Designing a minibinder against 4-coumarate--CoA ligase

This site on 4-coumarate--CoA ligase from flowering plants (Mesangiospermae) poses a problem of mixed chemistry. Nonpolar side chains lie among the lysines and arginines of a helix and beside an acidic loop, so a binder must cover greasy surface without stranding charges away from water.

Target sequence: MGQTKFLHASCMVQVPPAELEHLLQTHPNIIEAAVVPYPNEEAGQVPVAFVVRLLDSTVSESQLMEFVAQQVAPYKRIHHVLFVNSIQKNAAGKILRKDLVRLATLKINSKL

Starting 64-residue, three-helix minibinder: DEDEEEDVEFFYELAARVLRRSRSRRAREAVVAFLRWLPEDEGMSEESVQRIYDRLDREFGLAQ

Here is the predicted structure of the unmutated complex.
């Protein structure tokens, strides 16, 4: 029962990764999407999306962010879109979203 | 040791970095919400996440 203290802390609404993943997958230029929560000191917990585009697509980060923003409440709006060639899965075929958080941290901080 | 211990250190540092940049209620709540998410989806054990929380709470004061 080691979770009691932070289970009783003031709640923020959690980001719903599956809802955002399904929404992104409705876009005709997206092959696959995975969404993870990411902590941000200014904005709070924010969604970050990993997206595999169709090869010939020119869809941009800002276009996908706007596509989602028009369809969800403000706290569900995607903060970053990271384009990747594939989304890594374990041997069982499951996305390990903590590994995507690690990757997001590296990509966001790698600018310098 | 195990890959989980590497994850404990990594996610501790991620959360601590957020709290060093801001001690606001929003930053603290973002960290707590992120830690509550980590054991979902077969990520980290609840025991390991509790260790991260306890260390952060001691260092930054996450509990009210």
């Amino acid at each position: 029962m080691g979770q009691t203290k932070f289970l009783h802390a003031s709640c923020m609404v959690q980001v719903p990764p599956a809802e955002l993943e399904h929404l992104l997958q409705t876009h005709p230029n997206i092959i696959e999407a995975a969404v993870v929560p990411y902590p941000n000191e200014e904005a709070g917990q924010v969604p970050v999306a990993f997206v595999v585009r169709l090869l010939d697509s020119t869809v941009s980060e800002s276009q996908l962010m706007e596509f989602v923003a028009q369809q969800v409440a403000p706290y569900k709006r995607i903060h970053h879109v990271l384009f990747v060639n594939s989304i890594q899965k374990n041997a069982a075929g499951k996305i390990l979203r903590k590994d995507l958080v690690r990757l997001a941290t590296l990509k966001i901080n790698s600018k310098l | 040791d195990e890959d989980e211990e590497e994850d404990v250190e990594f996610f501790y540092e991620l959360a601590a970095r957020v709290l060093r940049r801001s001690r606001s209620r929003r930053a603290r709540e973002a960290v707590v919400a992120f830690l509550r998410w980590l054991p979902e989806d077969e990520g980290m054990s609840e025991e390991s996440v509790q260790r991260i929380y306890d260390r952060l709470d001691r260092e930054f004061g996450l509990a009210q």

All structures here are computed, and every verdict on binding is a prediction drawn from a modeled interface, not a measurement. Swaps are always in the binder, and each variant is built on the running best and compared with it.

The first variant, V18T/A33D/F34D/L38E, has much lower predicted affinity than the start and cannot be placed reliably on the target. In the starting binder, Ala33 and Phe34 of helix 2 cover target Met12, Pro39 and Val101. Burying carboxylates against that nonpolar surface is probably costly, though no swap is isolated.

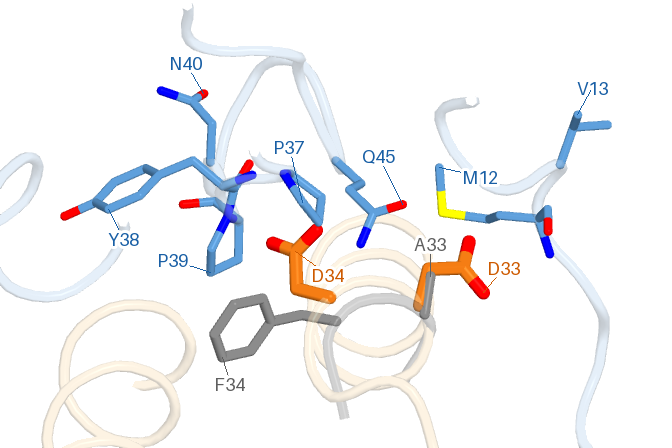
F34D and A33D, laid onto the earlier design's pose near target Met12, Pro37 and Pro39, with old side chains gray, new ones orange and target residues blue. Here and below, any dashes link polar atoms that lie close in one sampled model; only those that persist from model to model count as bonds in the text.

F10V/E29G/E46V/Y53M is computed to be unfavorable. On binder helix 1, Phe10 spans target Arg102 and Thr105, whereas valine reaches only Arg102. Binder positions 36, 49, 50 and 53 also stop packing against target Phe6, so reduced coverage may explain the decline.

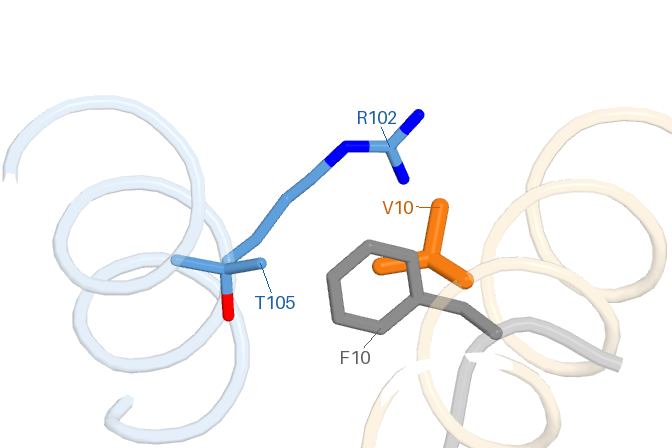
F10V beside target Arg102 and Thr105.

With V18Y/E46T, predicted affinity is far lower, and no dependable binding mode emerges. Binder Val18 sits against target Pro39 and Glu41, while binder Glu46 only grazes target Gln3. The likelier cause is that tyrosine is too bulky for position 18.

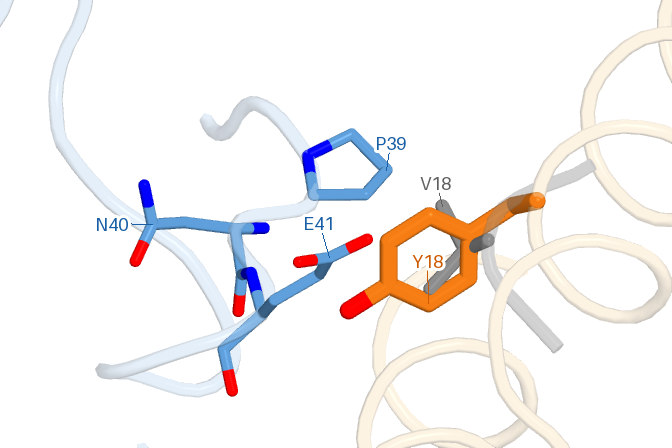
V18Y beside target Pro39, Asn40 and Glu41.

A30G/R36Q is computed to be favorable and becomes the running best. On helix 2, Gly30 trades alanine's contact with target Gly44 for a backbone hydrogen bond to target Gln45, perhaps because losing the methyl allows a closer approach. Binder Gln36 hydrogen-bonds to the backbone of target Phe6, where arginine bonded to that of Leu7. Binder Phe34 also gains target Pro37. Either swap could be responsible.

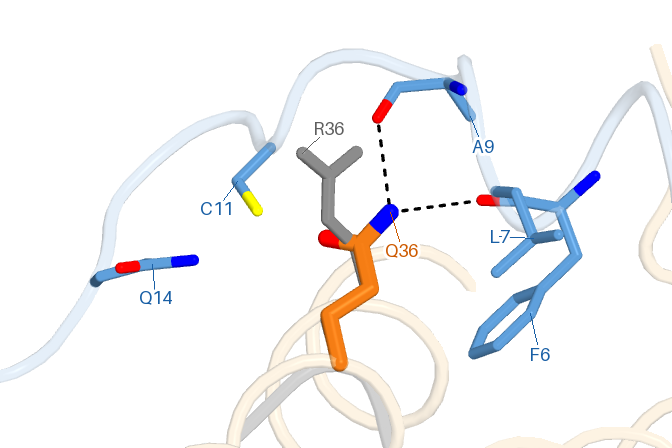
R36Q near target Phe6, Leu7 and Gln14.

For E6A/A15L/V18T/P39V, predicted affinity is higher, and all four swaps are carried forward. Leu15 on binder helix 1 reaches target Pro39, which alanine did not, while Thr18, similar in shape to valine, keeps its contacts with target Pro39 and Glu41. Binder Ala6 and Val39 only brush the target. Fuller burial of the target's proline plausibly contributes.

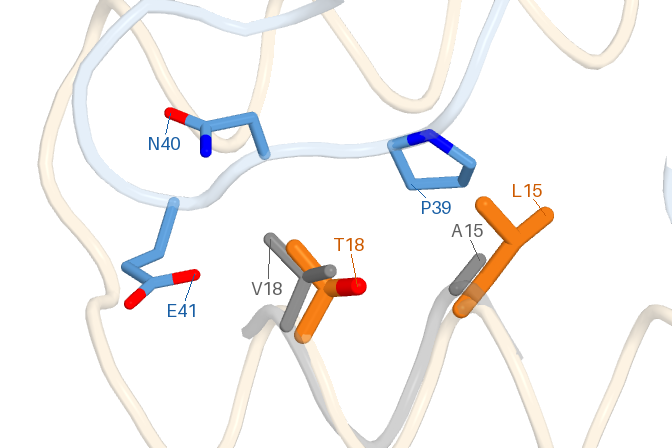
V18T and A15L beside target Pro39, Asn40 and Glu41.

E2A/E13L/E29Q/V49A gives higher predicted affinity and takes over as the running best. Binder Leu13 now lies against target Leu112, as do binder Phe10 and Leu14, and binder Arg17 hydrogen-bonds to target Tyr38. Binder Gln29 lets go of target Met12, while Ala49 stays on target Phe6. The swaps also remove three negative charges, so the source of the gain is uncertain.

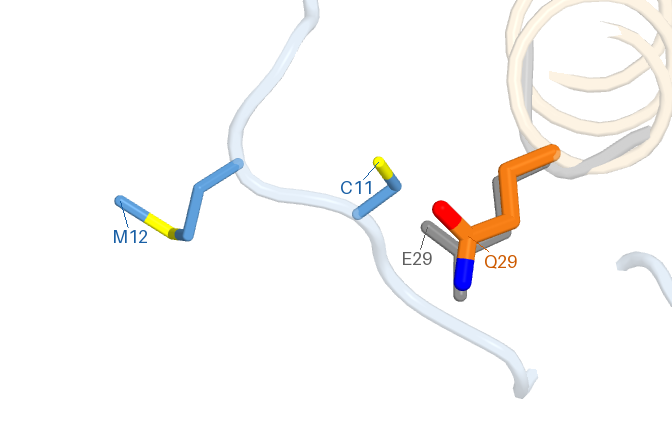
E29Q near target Cys11 and Met12.

R17K/A27L/F34Y/Q50E lowers predicted affinity. Binder Arg17 hydrogen-bonds to target Tyr38 and the backbone of Asn109 and Lys111; lysine, lacking the broad guanidinium group, hardly reaches Asn109. Binder Tyr34 gains a hydrogen bond to the backbone of target Pro37 but gives up target Val101. Either loss could matter.

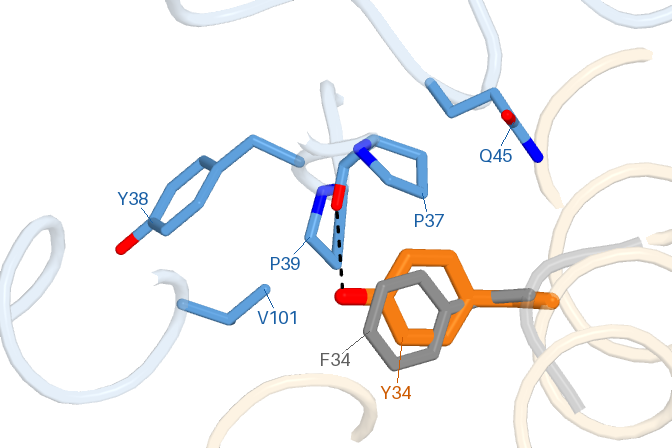
F34Y among target Pro37, Pro39 and Val101.

V39M/Q50F leaves predicted affinity about the same and is not kept. Binder Met39 settles against target Phe6 and Leu7, and Phe50 on helix 3 retains Phe6 but not Thr4. Binder Gln36 and Ala49 lose their hold on Phe6, so the change looks like an even exchange.

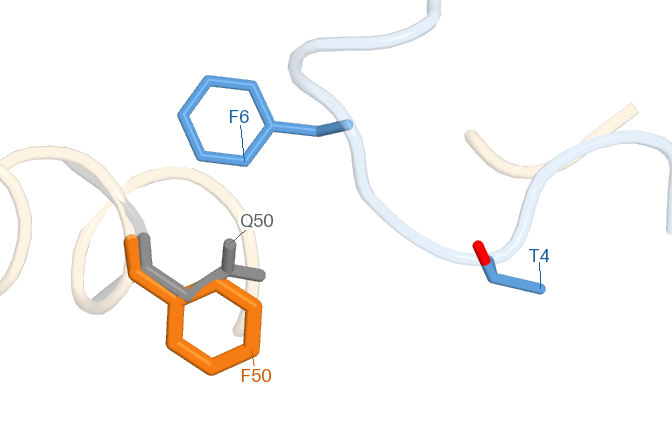
Q50F beside target Thr4 and Phe6.

R17K/S22W/D41E/Q50D is computed to be strongly unfavorable. Lysine again forfeits the hydrogen bonds of binder Arg17, and binder Asp50 keeps target Thr4 but loses Phe6. Trp22, in the binder's loop, touches target Glu41 just as serine did. The contacts do not clearly explain why this drop exceeds that of the earlier R17K variant.

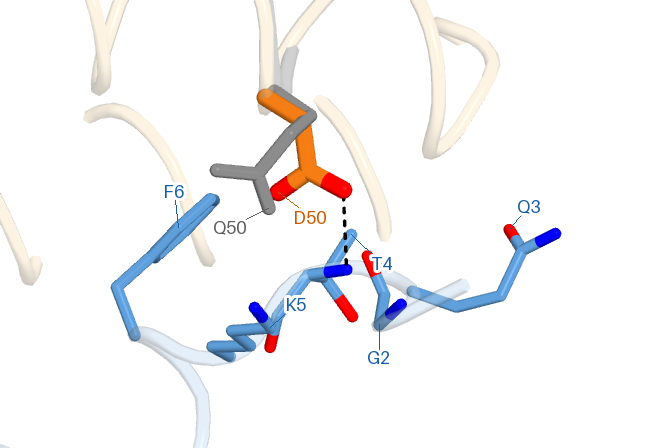
Q50D near target Gln3, Thr4 and Phe6.

With D1S/L13N/T18V/V32I, predicted affinity is essentially unchanged, and the running best stands. Binder positions 10, 13 and 14 release target Leu112, and binder Arg17 loses its bond to target Tyr38. Either these contacts are dispensable, or gains such as a salt bridge from binder Arg21 to target Glu41 offset them. Binder Val18 and Ile32 keep their predecessors' partners.

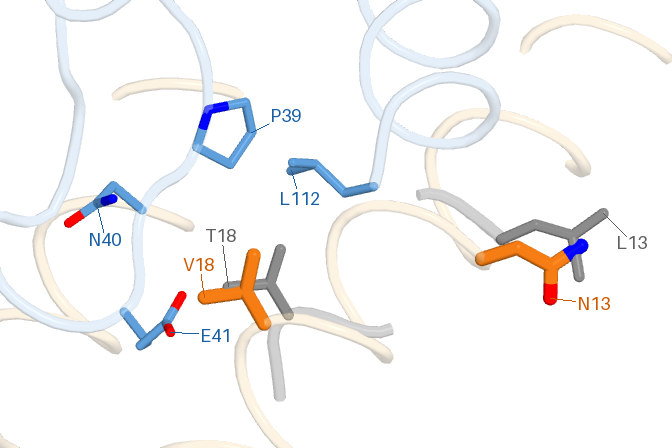
T18V and L13N with target Pro39, Glu41 and Leu112.

R23A/V32I/A33S/A63S is computed to be roughly neutral and is set aside. Ser33 on binder helix 2 adds a hydrogen bond to target Gln45, which may only repay the cost of taking its hydroxyl out of water. Binder Ile32 remains on target Phe6, and loop positions 23 and 63 make no lasting contact.

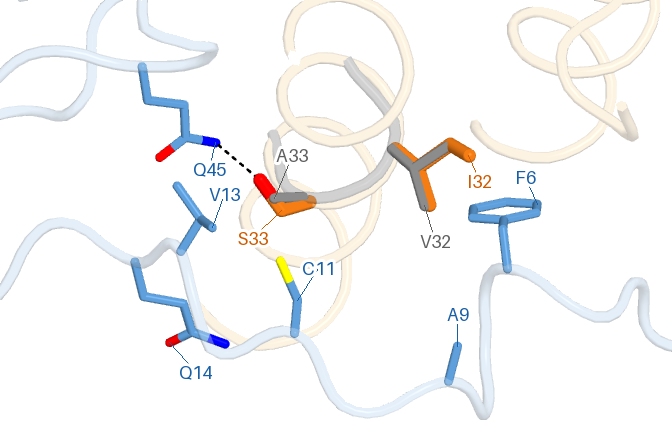
A33S and V32I near target Phe6, Gln14 and Gln45.

F11Y/W37M brings much lower predicted affinity. Trp37 on binder helix 2 stretches across target Pro37, Arg97, Lys98 and Val101, while methionine holds only Pro37. Binder Phe11 rests on target Lys98 and Val101, which tyrosine merely skims. The missing indole surface, a poorly accommodated hydroxyl, or both probably loosen the fit against the target's helix.

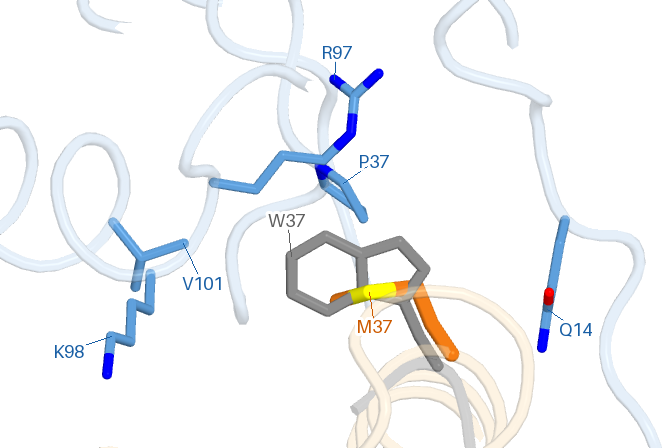
W37M among target Pro37, Arg97, Lys98 and Val101.

R20F/A33L/W37Q/Y53M is computed to be highly unfavorable, leaving no trustworthy model of the complex. Polar glutamine is presumably a poor substitute for the broad ring of binder Trp37. Leucine may also crowd position 33, where alanine already approaches target Gln14 and Gln45.

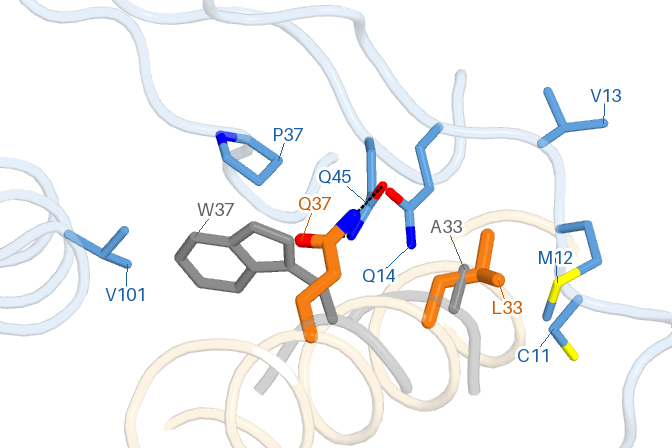
W37Q and A33L near target Gln14, Pro37, Gln45 and Val101.

After F10M/S22P/L38M/Y53F, predicted affinity is far lower. Binder Met10 keeps target Arg102 but loses Thr105 and Leu112. Binder Pro22 leaves target Glu41 and may distort the loop between helices 1 and 2. New packing from binder Met38 onto target Lys98 does not make up the difference, and binder Phe53 simply stays on target Phe6.

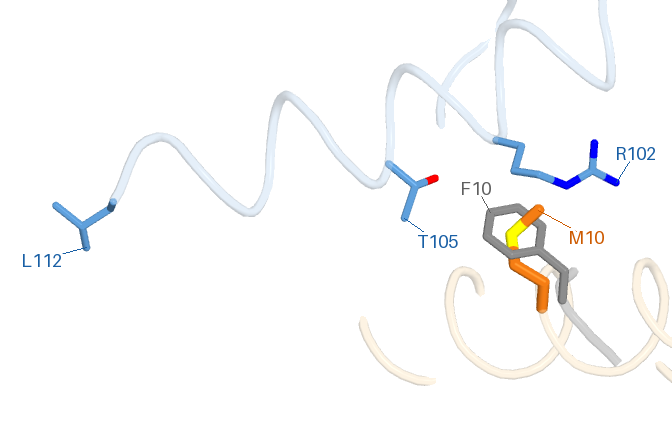
F10M beside target Arg102, Thr105 and Leu112.

F11Y/R17T/R21K/L38P sharply lowers predicted affinity. Binder Tyr11 scarcely meets target Lys98, and Thr17 makes none of arginine's hydrogen bonds, although binder Lys21 still leans on target Glu41. Proline at position 38, with no backbone hydrogen to donate, may also disturb helix 2 next to binder Trp37.

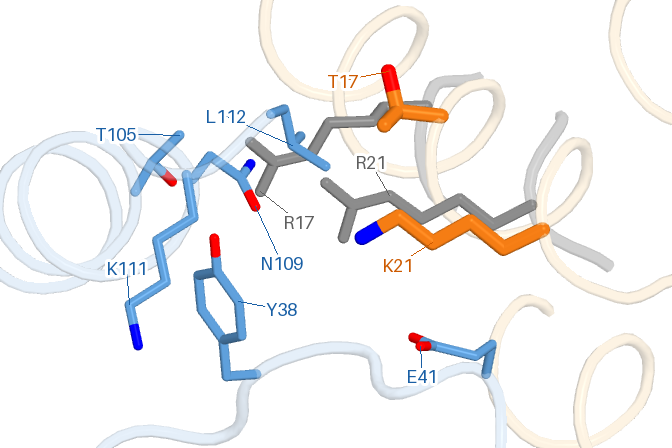
R17T and R21K near target Tyr38, Glu41, Asn109 and Leu112.

F10K/Q36Y is computed to be very unfavorable. Binder Lys10 puts a positive charge beside target Arg102, where a neutral ring lay before, so repulsion is a likely contributor. Binder Tyr36 touches target Leu7 but loses glutamine's hydrogen bond to the backbone of target Phe6.

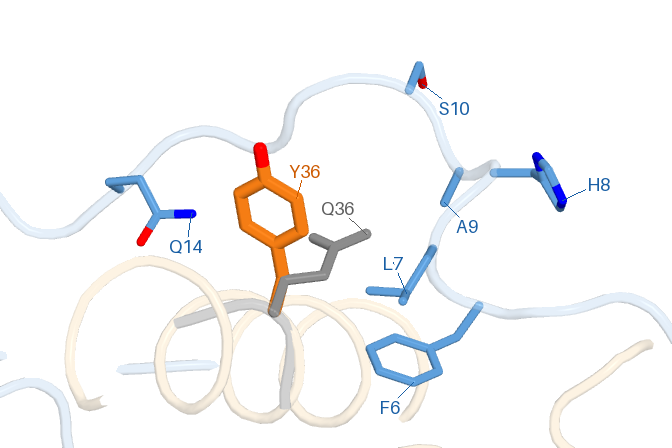
Q36Y near target Phe6, Leu7 and His8.

The best design overall is the one reached with E2A/E13L/E29Q/V49A, which also carries A30G/R36Q and E6A/A15L/V18T/P39V. Its predicted affinity is much higher than that of the start, and its interface is modeled with confidence.

Its sequence: DADEEADVEFFYLLLARTLRRSRSRRARQGVVAFLQWLVEDEGMSEESAQRIYDRLDREFGLAQ

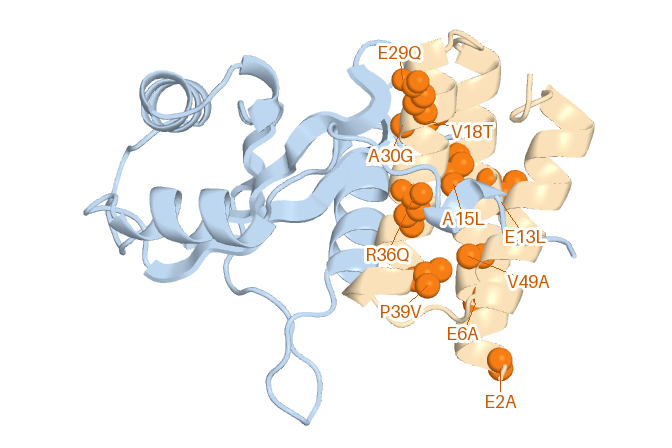
The whole final complex, with the target pale blue, the binder pale orange and side chains that differ from the start as orange spheres.

The predictions favor a binder with an aromatic center: Phe10 on target Arg102 and Thr105, Phe11 on target Lys98 and Val101, and Phe34 and Trp37 linking target Pro37 to Val101. Flat rings probably suit both the nonpolar residues and the hydrocarbon stems of the basic ones, whose charges at Lys98 and Arg102 are met by binder Asp7. Arginine appears preferred at binder position 17, where it bonds to backbone near the end of the target chain. Every variant replacing one of these aromatics or Arg17 has lower predicted affinity, although none tests such a swap alone.

Around that center, the favored binder has Leu15 and a compact threonine or valine at position 18 against target Pro39, together with Gly30 and a hydrogen-bonding Gln36. Packing around target Phe6 and Leu112 seems more negotiable, since some of it can be traded away with little predicted change. The predictions argue against acids on the nonpolar face of helix 2, positive charge at position 10, smaller or hydroxyl-bearing replacements for the central aromatics, a bulky ring at position 18, and proline at position 22 or 38.